A lone tryptophan marks the binding site on the target, small ribosomal subunit protein bS6. It lies on a sheet of mixed charged and hydrophobic side chains, bordered by a loop bearing a tyrosine. The binder is a nanobody.

Target: MALRNYEVTYILDPTLGDDAVEGLKEKFSQNVSSAGGEIQDIKSWGKRRLAYELNGRLEGIYVTMRFDSDTGTAAELRRIMGLSDEVMRSMFVRTN

Starting binder: EVQLVESGGGLVQAGGSLRLSCVASGIAIEELPLAWYRQPPGNERDWVATIMFAYIRYADSVKGRFTVSRDNAKNTLYLQMNSLEPEDTATYYCWDIGGEIWGQGTLVTVSS

All structures and binding effects here come from computation, not measurement. Numbering runs sequentially along each chain rather than following an antibody scheme. Each variant makes its swaps in the running best, initially the starting binder, and only an improvement is carried forward.

After Leu32Thr/Phe53Gly/Ala59Ser, does predicted binding go down?

Result: Yes, it goes down. In CDR2, Phe53 rests against target Trp45 and Arg48, whereas glycine only grazes the arginine. In CDR1, Thr32 loses leucine's contact with target Ala51. Position 59 stays peripheral, so lost hydrophobic packing is the likely cause.

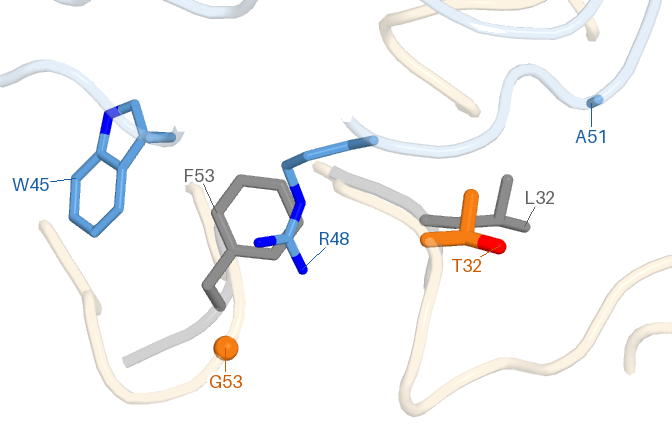
Phe53Gly and Leu32Thr near target Trp45, Arg48 and Ala51, with old side chains gray, new ones orange and target residues blue. Only one of the repeated predictions is pictured each time, with dashes for its possible hydrogen bonds; the discussion ignores those that don't recur across predictions.

Is predicted binding increased, decreased or unchanged by Glu31Leu/Glu100Asp?

Result: Increased, and this becomes the running best. CDR1 position 31 trades a salt bridge with target Arg49 for packing against Arg49 and Ala51. In CDR3, Asp100 gives up the bonds to target Tyr52 and Arg89. The pose shifts, bringing binder Ile27 and Asp96 onto that tyrosine, and the new contacts apparently outweigh the lost charge pairs.

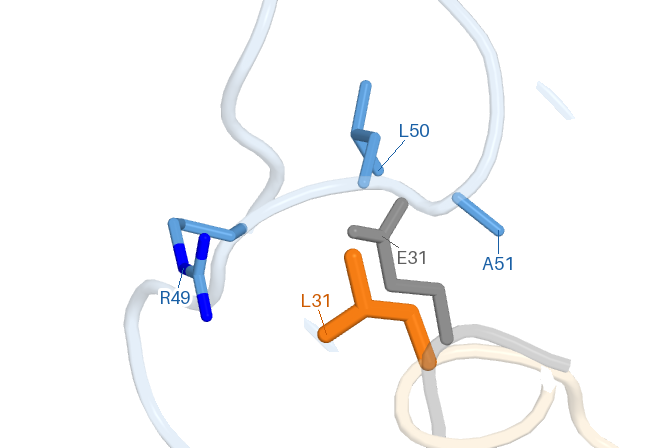
Glu31Leu near target Arg49, Leu50 and Ala51, with the old binder laid onto the new pose.

If the binder carried Pro33Tyr/Ala54Asp, would its predicted binding get stronger?

Result: Yes, it would, and both swaps are kept. In CDR1, proline meets only target Met91. Tyrosine lies against target Thr9, Met91 and Val93 and hydrogen-bonds to Glu7 and Thr9, its ring and hydroxyl suiting this partly polar patch. Asp54 in CDR2 merely brushes target Trp45, so it probably matters less.

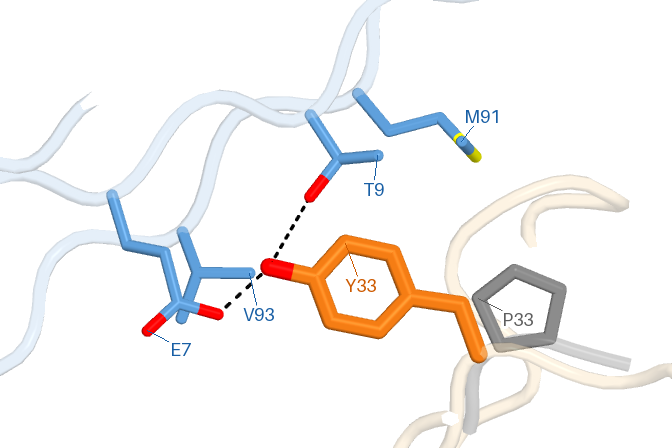
Pro33Tyr with target Glu7, Thr9, Met91 and Val93.

Is predicted binding enhanced by the Ile27Ala/Leu31Val/Gly98Ser variant?

Result: No, diminished. In CDR1, Ala27 no longer reaches target Ala51 and Tyr52, and Val31 loses target Arg49. Ser98 in CDR3 adds contact with the tyrosine and binder Glu30 pairs with the arginine, but these gains seem not to repay the trimmed side chains.

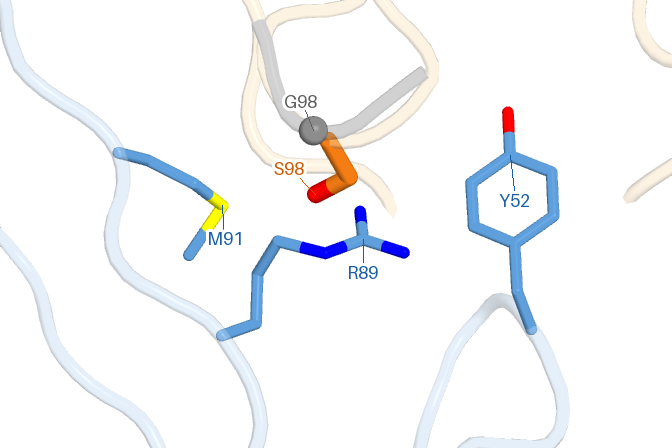
Gly98Ser beside target Tyr52, Arg89 and Met91.

How does Tyr55Ser/Arg57Asn alter the way the binder recognises the target?

Result: Predicted recognition is about the same, so the running best stands. In CDR2, Ser55 keeps contact with target Trp45 and adds a hydrogen bond to target Arg66. Asn57 loses a salt bridge with target Glu7 but also removes a positive charge beside Arg66, effects that may cancel.

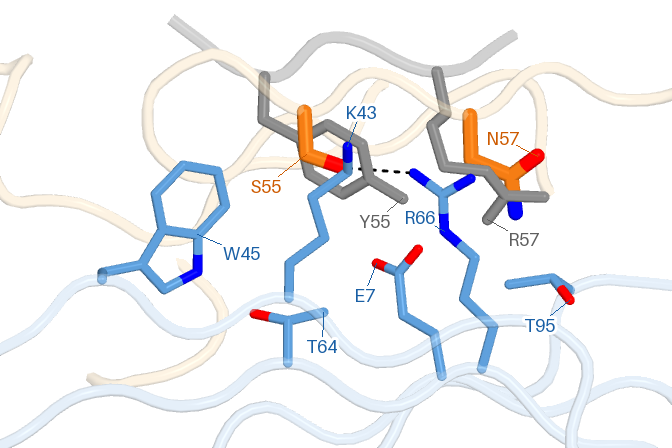
Tyr55Ser and Arg57Asn near target Glu7, Trp45 and Arg66.

Does Tyr33Phe/Phe53Leu do anything to predicted binding?

Result: Yes, it weakens it greatly. Without the hydroxyl, residue 33 loses its hydrogen bonds to target Glu7 and Thr9 and moves over to Arg48 and Tyr62. Binder Leu53 keeps target Trp45 and Arg48 but loses Tyr62. The hydroxyl plausibly holds the ring at 33 in place, though both swaps may contribute.

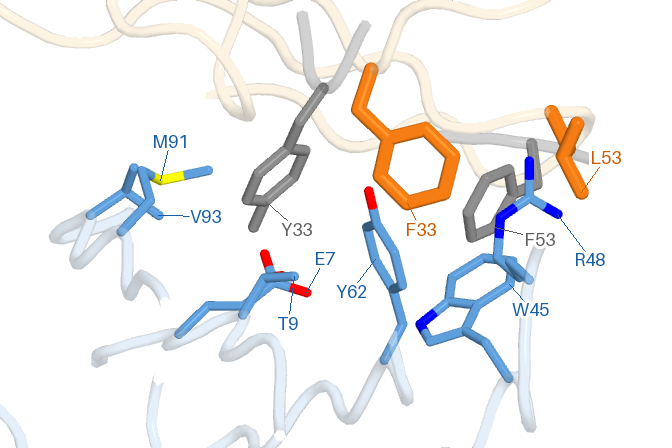
Tyr33Phe and Phe53Leu among target Glu7, Thr9, Trp45, Arg48 and Tyr62.

After Tyr33Phe/Asp96Ser, does predicted binding go down?

Result: Yes, it drops. Binder Phe33 again leaves target Glu7 and Thr9, this time for Trp45 and Tyr62. In CDR3, Ser96 loses aspartate's hydrogen bond to target Tyr52. The pose shifts, suggesting that these polar bonds help position the binder.

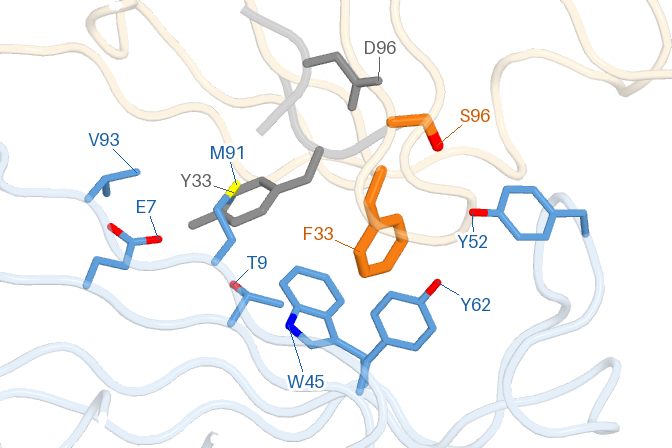
Tyr33Phe and Asp96Ser with target Glu7, Thr9, Trp45, Tyr52 and Tyr62.

Does Leu31Tyr/Tyr33Asn/Phe53Glu leave predicted binding increased, decreased or unchanged?

Result: Sharply decreased. Binder Asn33 hydrogen-bonds to target Arg48 and Tyr62 instead of Glu7 and Thr9. Binder Glu53 gains a salt bridge with target Arg48 but loses Tyr62, and binder Tyr31 loses target Ala51. In the shifted pose, the new polar contacts appear to be poor substitutes for the rings at 33 and 53.

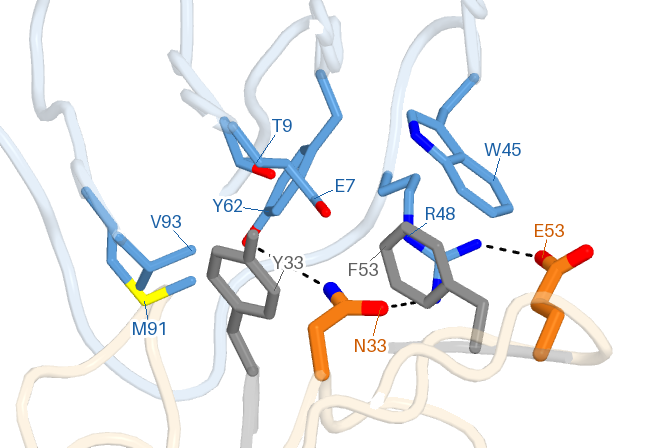
Tyr33Asn and Phe53Glu near target Glu7, Thr9, Arg48 and Tyr62.

If the binder carried Leu32Ser/Thr50Trp, would its predicted binding get stronger?

Result: No, it would weaken greatly. Binder Ser32 loses leucine's packing against target Tyr52. In CDR2, Trp50 hydrogen-bonds to target Glu7, which threonine scarcely reaches, but binder Tyr33 loses its own bond there. The bulky indole may crowd that tyrosine.

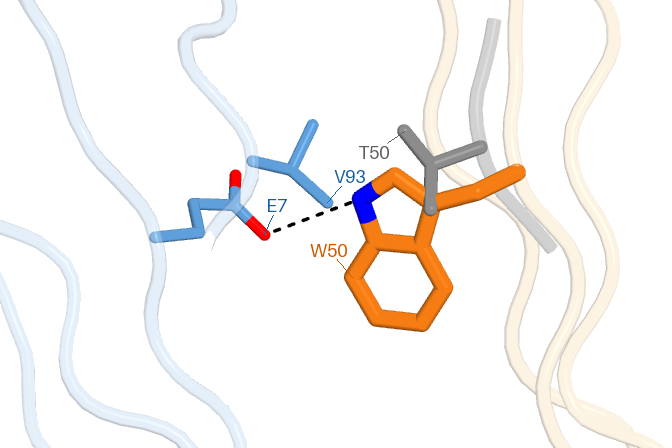
Thr50Trp beside target Glu7 and Val93.

Is predicted binding enhanced by the Leu31Phe/Leu32Thr/Phe53Gln variant?

Result: No, much diminished. Binder Phe31 keeps leucine's partners, but Thr32 loses target Tyr52. Binder Gln53 retains only target Arg48, letting go of Trp45 and Tyr62. A flexible amide probably covers that aromatic pair less well than a phenyl ring.

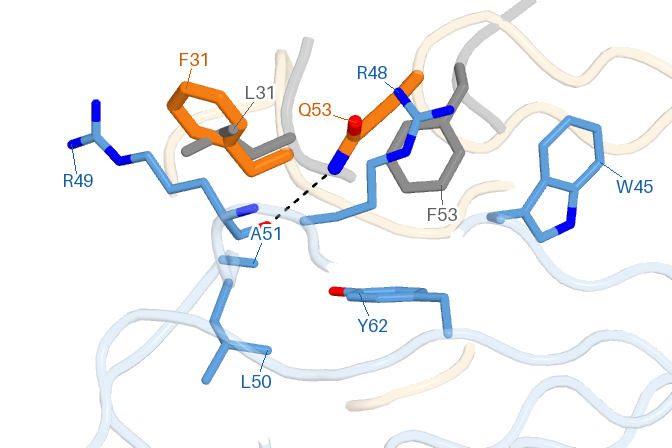
Phe53Gln and Leu31Phe with target Trp45, Arg48, Arg49, Ala51 and Tyr62.

How does Ile27Leu/Tyr33Leu alter recognition of the target?

Result: Predicted recognition worsens. Binder Leu27 preserves the contacts with target Ala51 and Tyr52, which points to position 33 as the likelier cause. Leucine there reaches only target Met91, and its side chain cannot hydrogen-bond to Glu7 or Thr9.

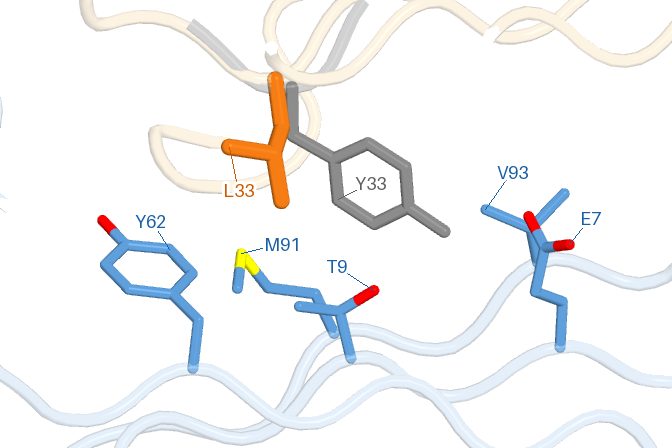
Tyr33Leu near target Glu7, Thr9, Met91 and Val93.

Does Leu31Ala/Leu32Ala/Gly99Asp affect predicted binding at all?

Result: Yes, it weakens it. The short alanines lose target Arg49 and Tyr52. In CDR3, Asp99 gains a salt bridge with target Arg89 and a hydrogen bond to Tyr52, but binder Asp96 loses that tyrosine. One aspartate may simply displace the other while CDR1 packing thins.

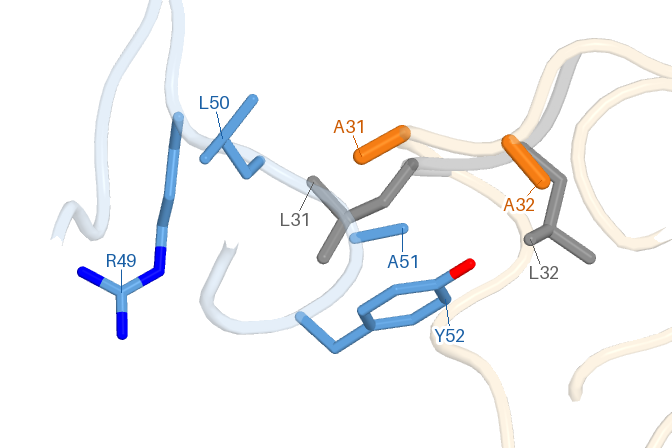
Leu31Ala and Leu32Ala beside target Arg49, Ala51 and Tyr52.

After Ile27Lys/Phe53Gln/Arg57Glu, does predicted binding go down?

Result: Yes, a long way. Binder Gln53 keeps target Trp45 but loses Arg48 and Tyr62. Binder Glu57 forfeits the salt bridge with target Glu7 and may repel it. Binder Lys27 keeps its packing and adds a hydrogen bond to the backbone of target Ala51, so the CDR2 swaps look more responsible.

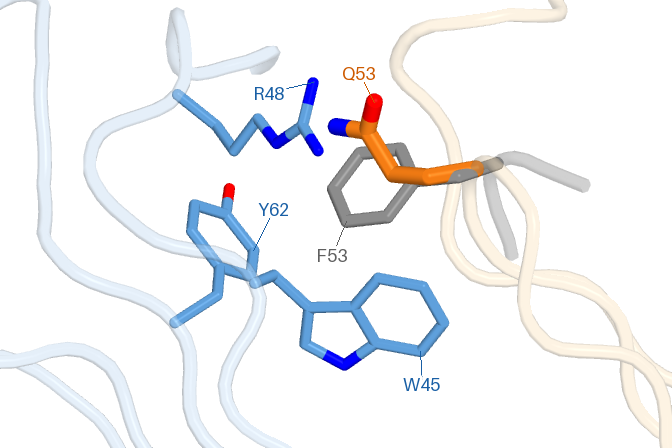
Phe53Gln with target Trp45, Arg48 and Tyr62.

Is predicted binding increased, decreased or unchanged by Thr50Ser/Gly98Tyr?

Result: Essentially unchanged, so neither swap is kept. Position 50 stays marginal. Binder Tyr98 spreads over target Ile11, Ala51, Tyr52 and Met91, where glycine offers only a backbone bond to Arg89. Losses elsewhere, including the bond from binder Tyr33 to target Thr9, may offset the gain.

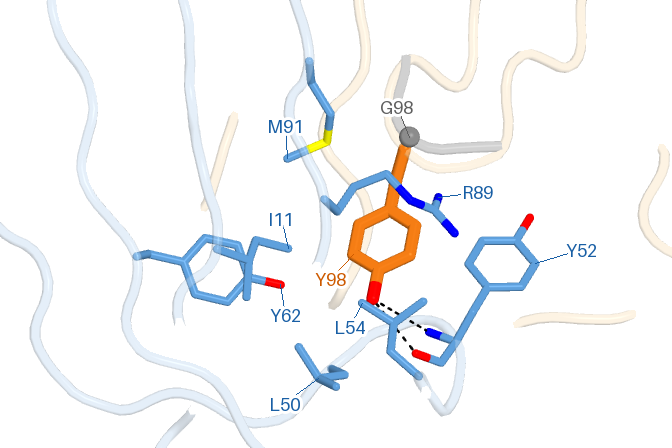
Gly98Tyr among target Ile11, Tyr52, Arg89 and Met91.

If the binder carried Met52Leu/Arg57Asn/Gly98Leu, would its predicted binding get stronger?

Result: Yes, it would, making this the running best. Binder Leu98 trades glycine's backbone bond for a largely hydrophobic pocket of target Ile11, Tyr52, Leu54, Arg89 and Met91. Binder Asn57 hydrogen-bonds to target Glu7 without placing a like charge by Arg66, and binder Thr50 bonds to the same glutamate. In CDR2, Leu52 keeps target Trp45 and Tyr62 but loses Thr9. Filling the pocket plausibly helps, though no swap is tested alone.

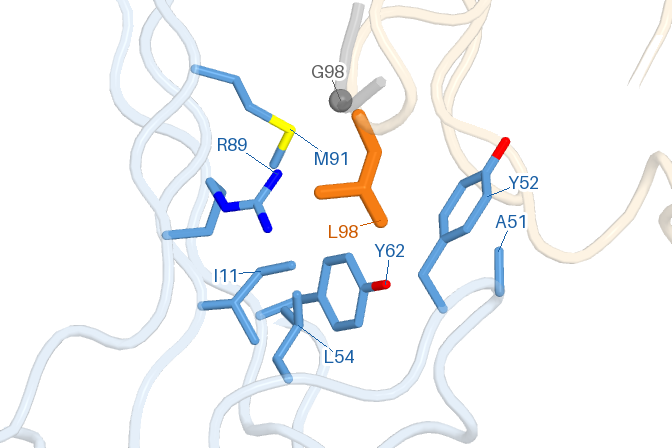
Gly98Leu among target Ile11, Tyr52, Leu54, Arg89 and Met91.

Is predicted binding enhanced by the Asp96Leu/Leu98Phe variant?

Result: No, diminished. Binder Leu96 loses aspartate's hydrogen bond and packing with target Tyr52. Binder Phe98 stays in the pocket but misses target Ile11. The lost bond, a poorer fit of the flat ring, or both could be responsible.

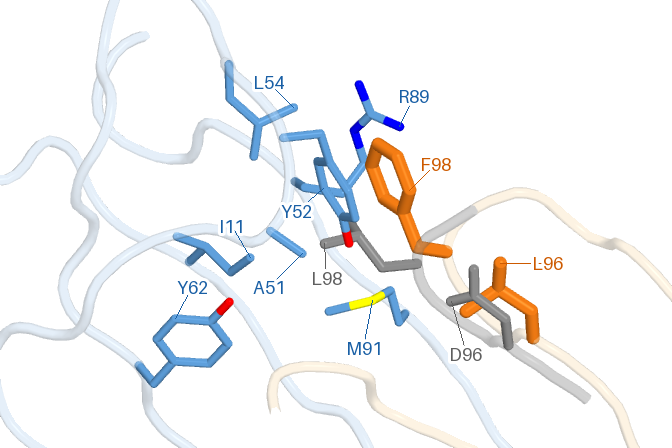
Leu98Phe and Asp96Leu near target Ile11, Tyr52, Leu54 and Met91.

How does Leu52Gly/Gly99Glu alter recognition of the target?

Result: Predicted recognition worsens severely. The complex cannot be modelled reliably, so there are no new contacts to explain why. Glycine removes the side chain that lies against target Trp45 and Tyr62, while glutamate adds bulk and charge near target Tyr52. Either might be disruptive.

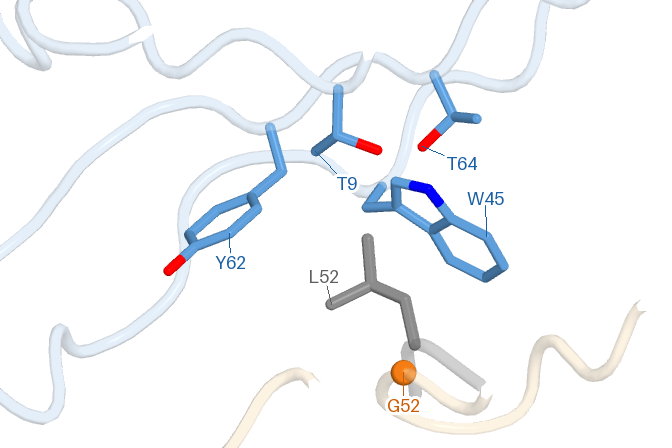
Leu52Gly with target Thr9, Trp45, Tyr62 and Thr64.

Does Tyr33Ser/Leu98Tyr do anything to predicted binding?

Result: Yes, it weakens it greatly. Binder Ser33 has a hydroxyl but seems too short to reach target Glu7 and Thr9, and it only skims Met91. Binder Tyr98 still occupies the pocket and adds hydrogen bonds, so the loss at 33 probably dominates.

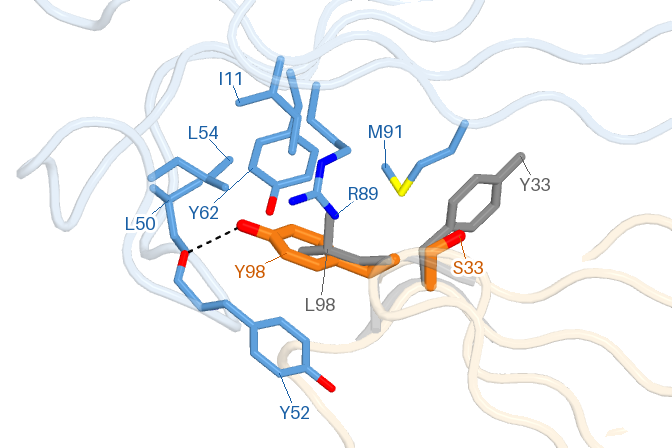
Leu98Tyr and Tyr33Ser with target Ile11, Tyr52, Leu54 and Met91.

After Leu32Gln/Asp96Asn, does predicted binding go down?

Result: Yes, steeply. Position 32 has little target contact before or after, while binder Asn96 loses aspartate's hold on target Tyr52. A carboxylate may accept the tyrosine's hydrogen bond better than an amide, and binder Leu32 may support its own loop, but the contacts hardly explain so large a drop.

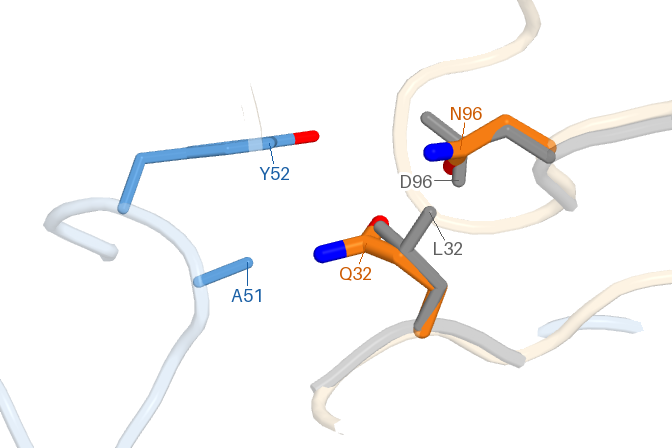
Asp96Asn and Leu32Gln beside target Ala51 and Tyr52.

The best design overall carries Glu31Leu/Pro33Tyr/Met52Leu/Ala54Asp/Arg57Asn/Gly98Leu/Glu100Asp. It is predicted to bind far better than the starting binder, with a confidently modelled interface.

Final binder: EVQLVESGGGLVQAGGSLRLSCVASGIAIELLYLAWYRQPPGNERDWVATILFDYINYADSVKGRFTVSRDNAKNTLYLQMNSLEPEDTATYYCWDILGDIWGQGTLVTVSS

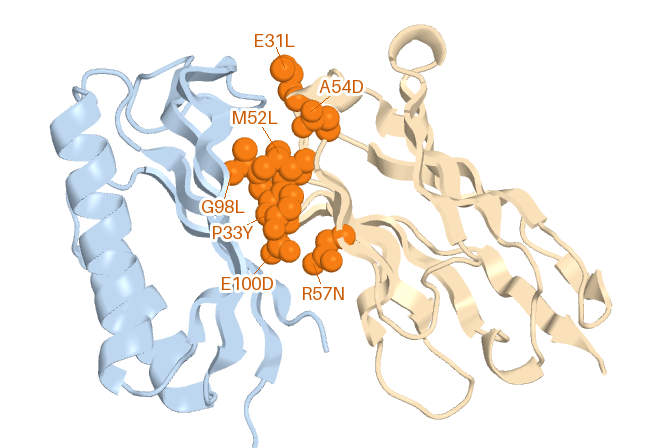
The whole final complex, target pale blue and binder pale orange, with side chains that differ from the start as orange spheres.

Because swaps always come in groups, the preferences at each position are inferences. The predictions favor tyrosine at binder position 33, packing on the sheet while bonding to target Glu7 and Thr9, with binder Thr50 and Asn57 as further neutral partners for that glutamate. They favor hydrophobic cover for target Trp45 and Tyr62 from binder Leu52 and Phe53, and leucine at 98 for the pocket by target Ile11. Along the target loop, they favor sizeable aliphatic side chains at binder positions 27, 31 and 32, and aspartate at 96 to bond with target Tyr52.

The predictions disfavor replacing binder Tyr33, Phe53 or Asp96, even with close relatives, as well as shrinking the hydrophobic side chains or putting tryptophan at 50. In these variants, a new salt bridge never makes up for the packing and hydrogen bonds lost alongside it.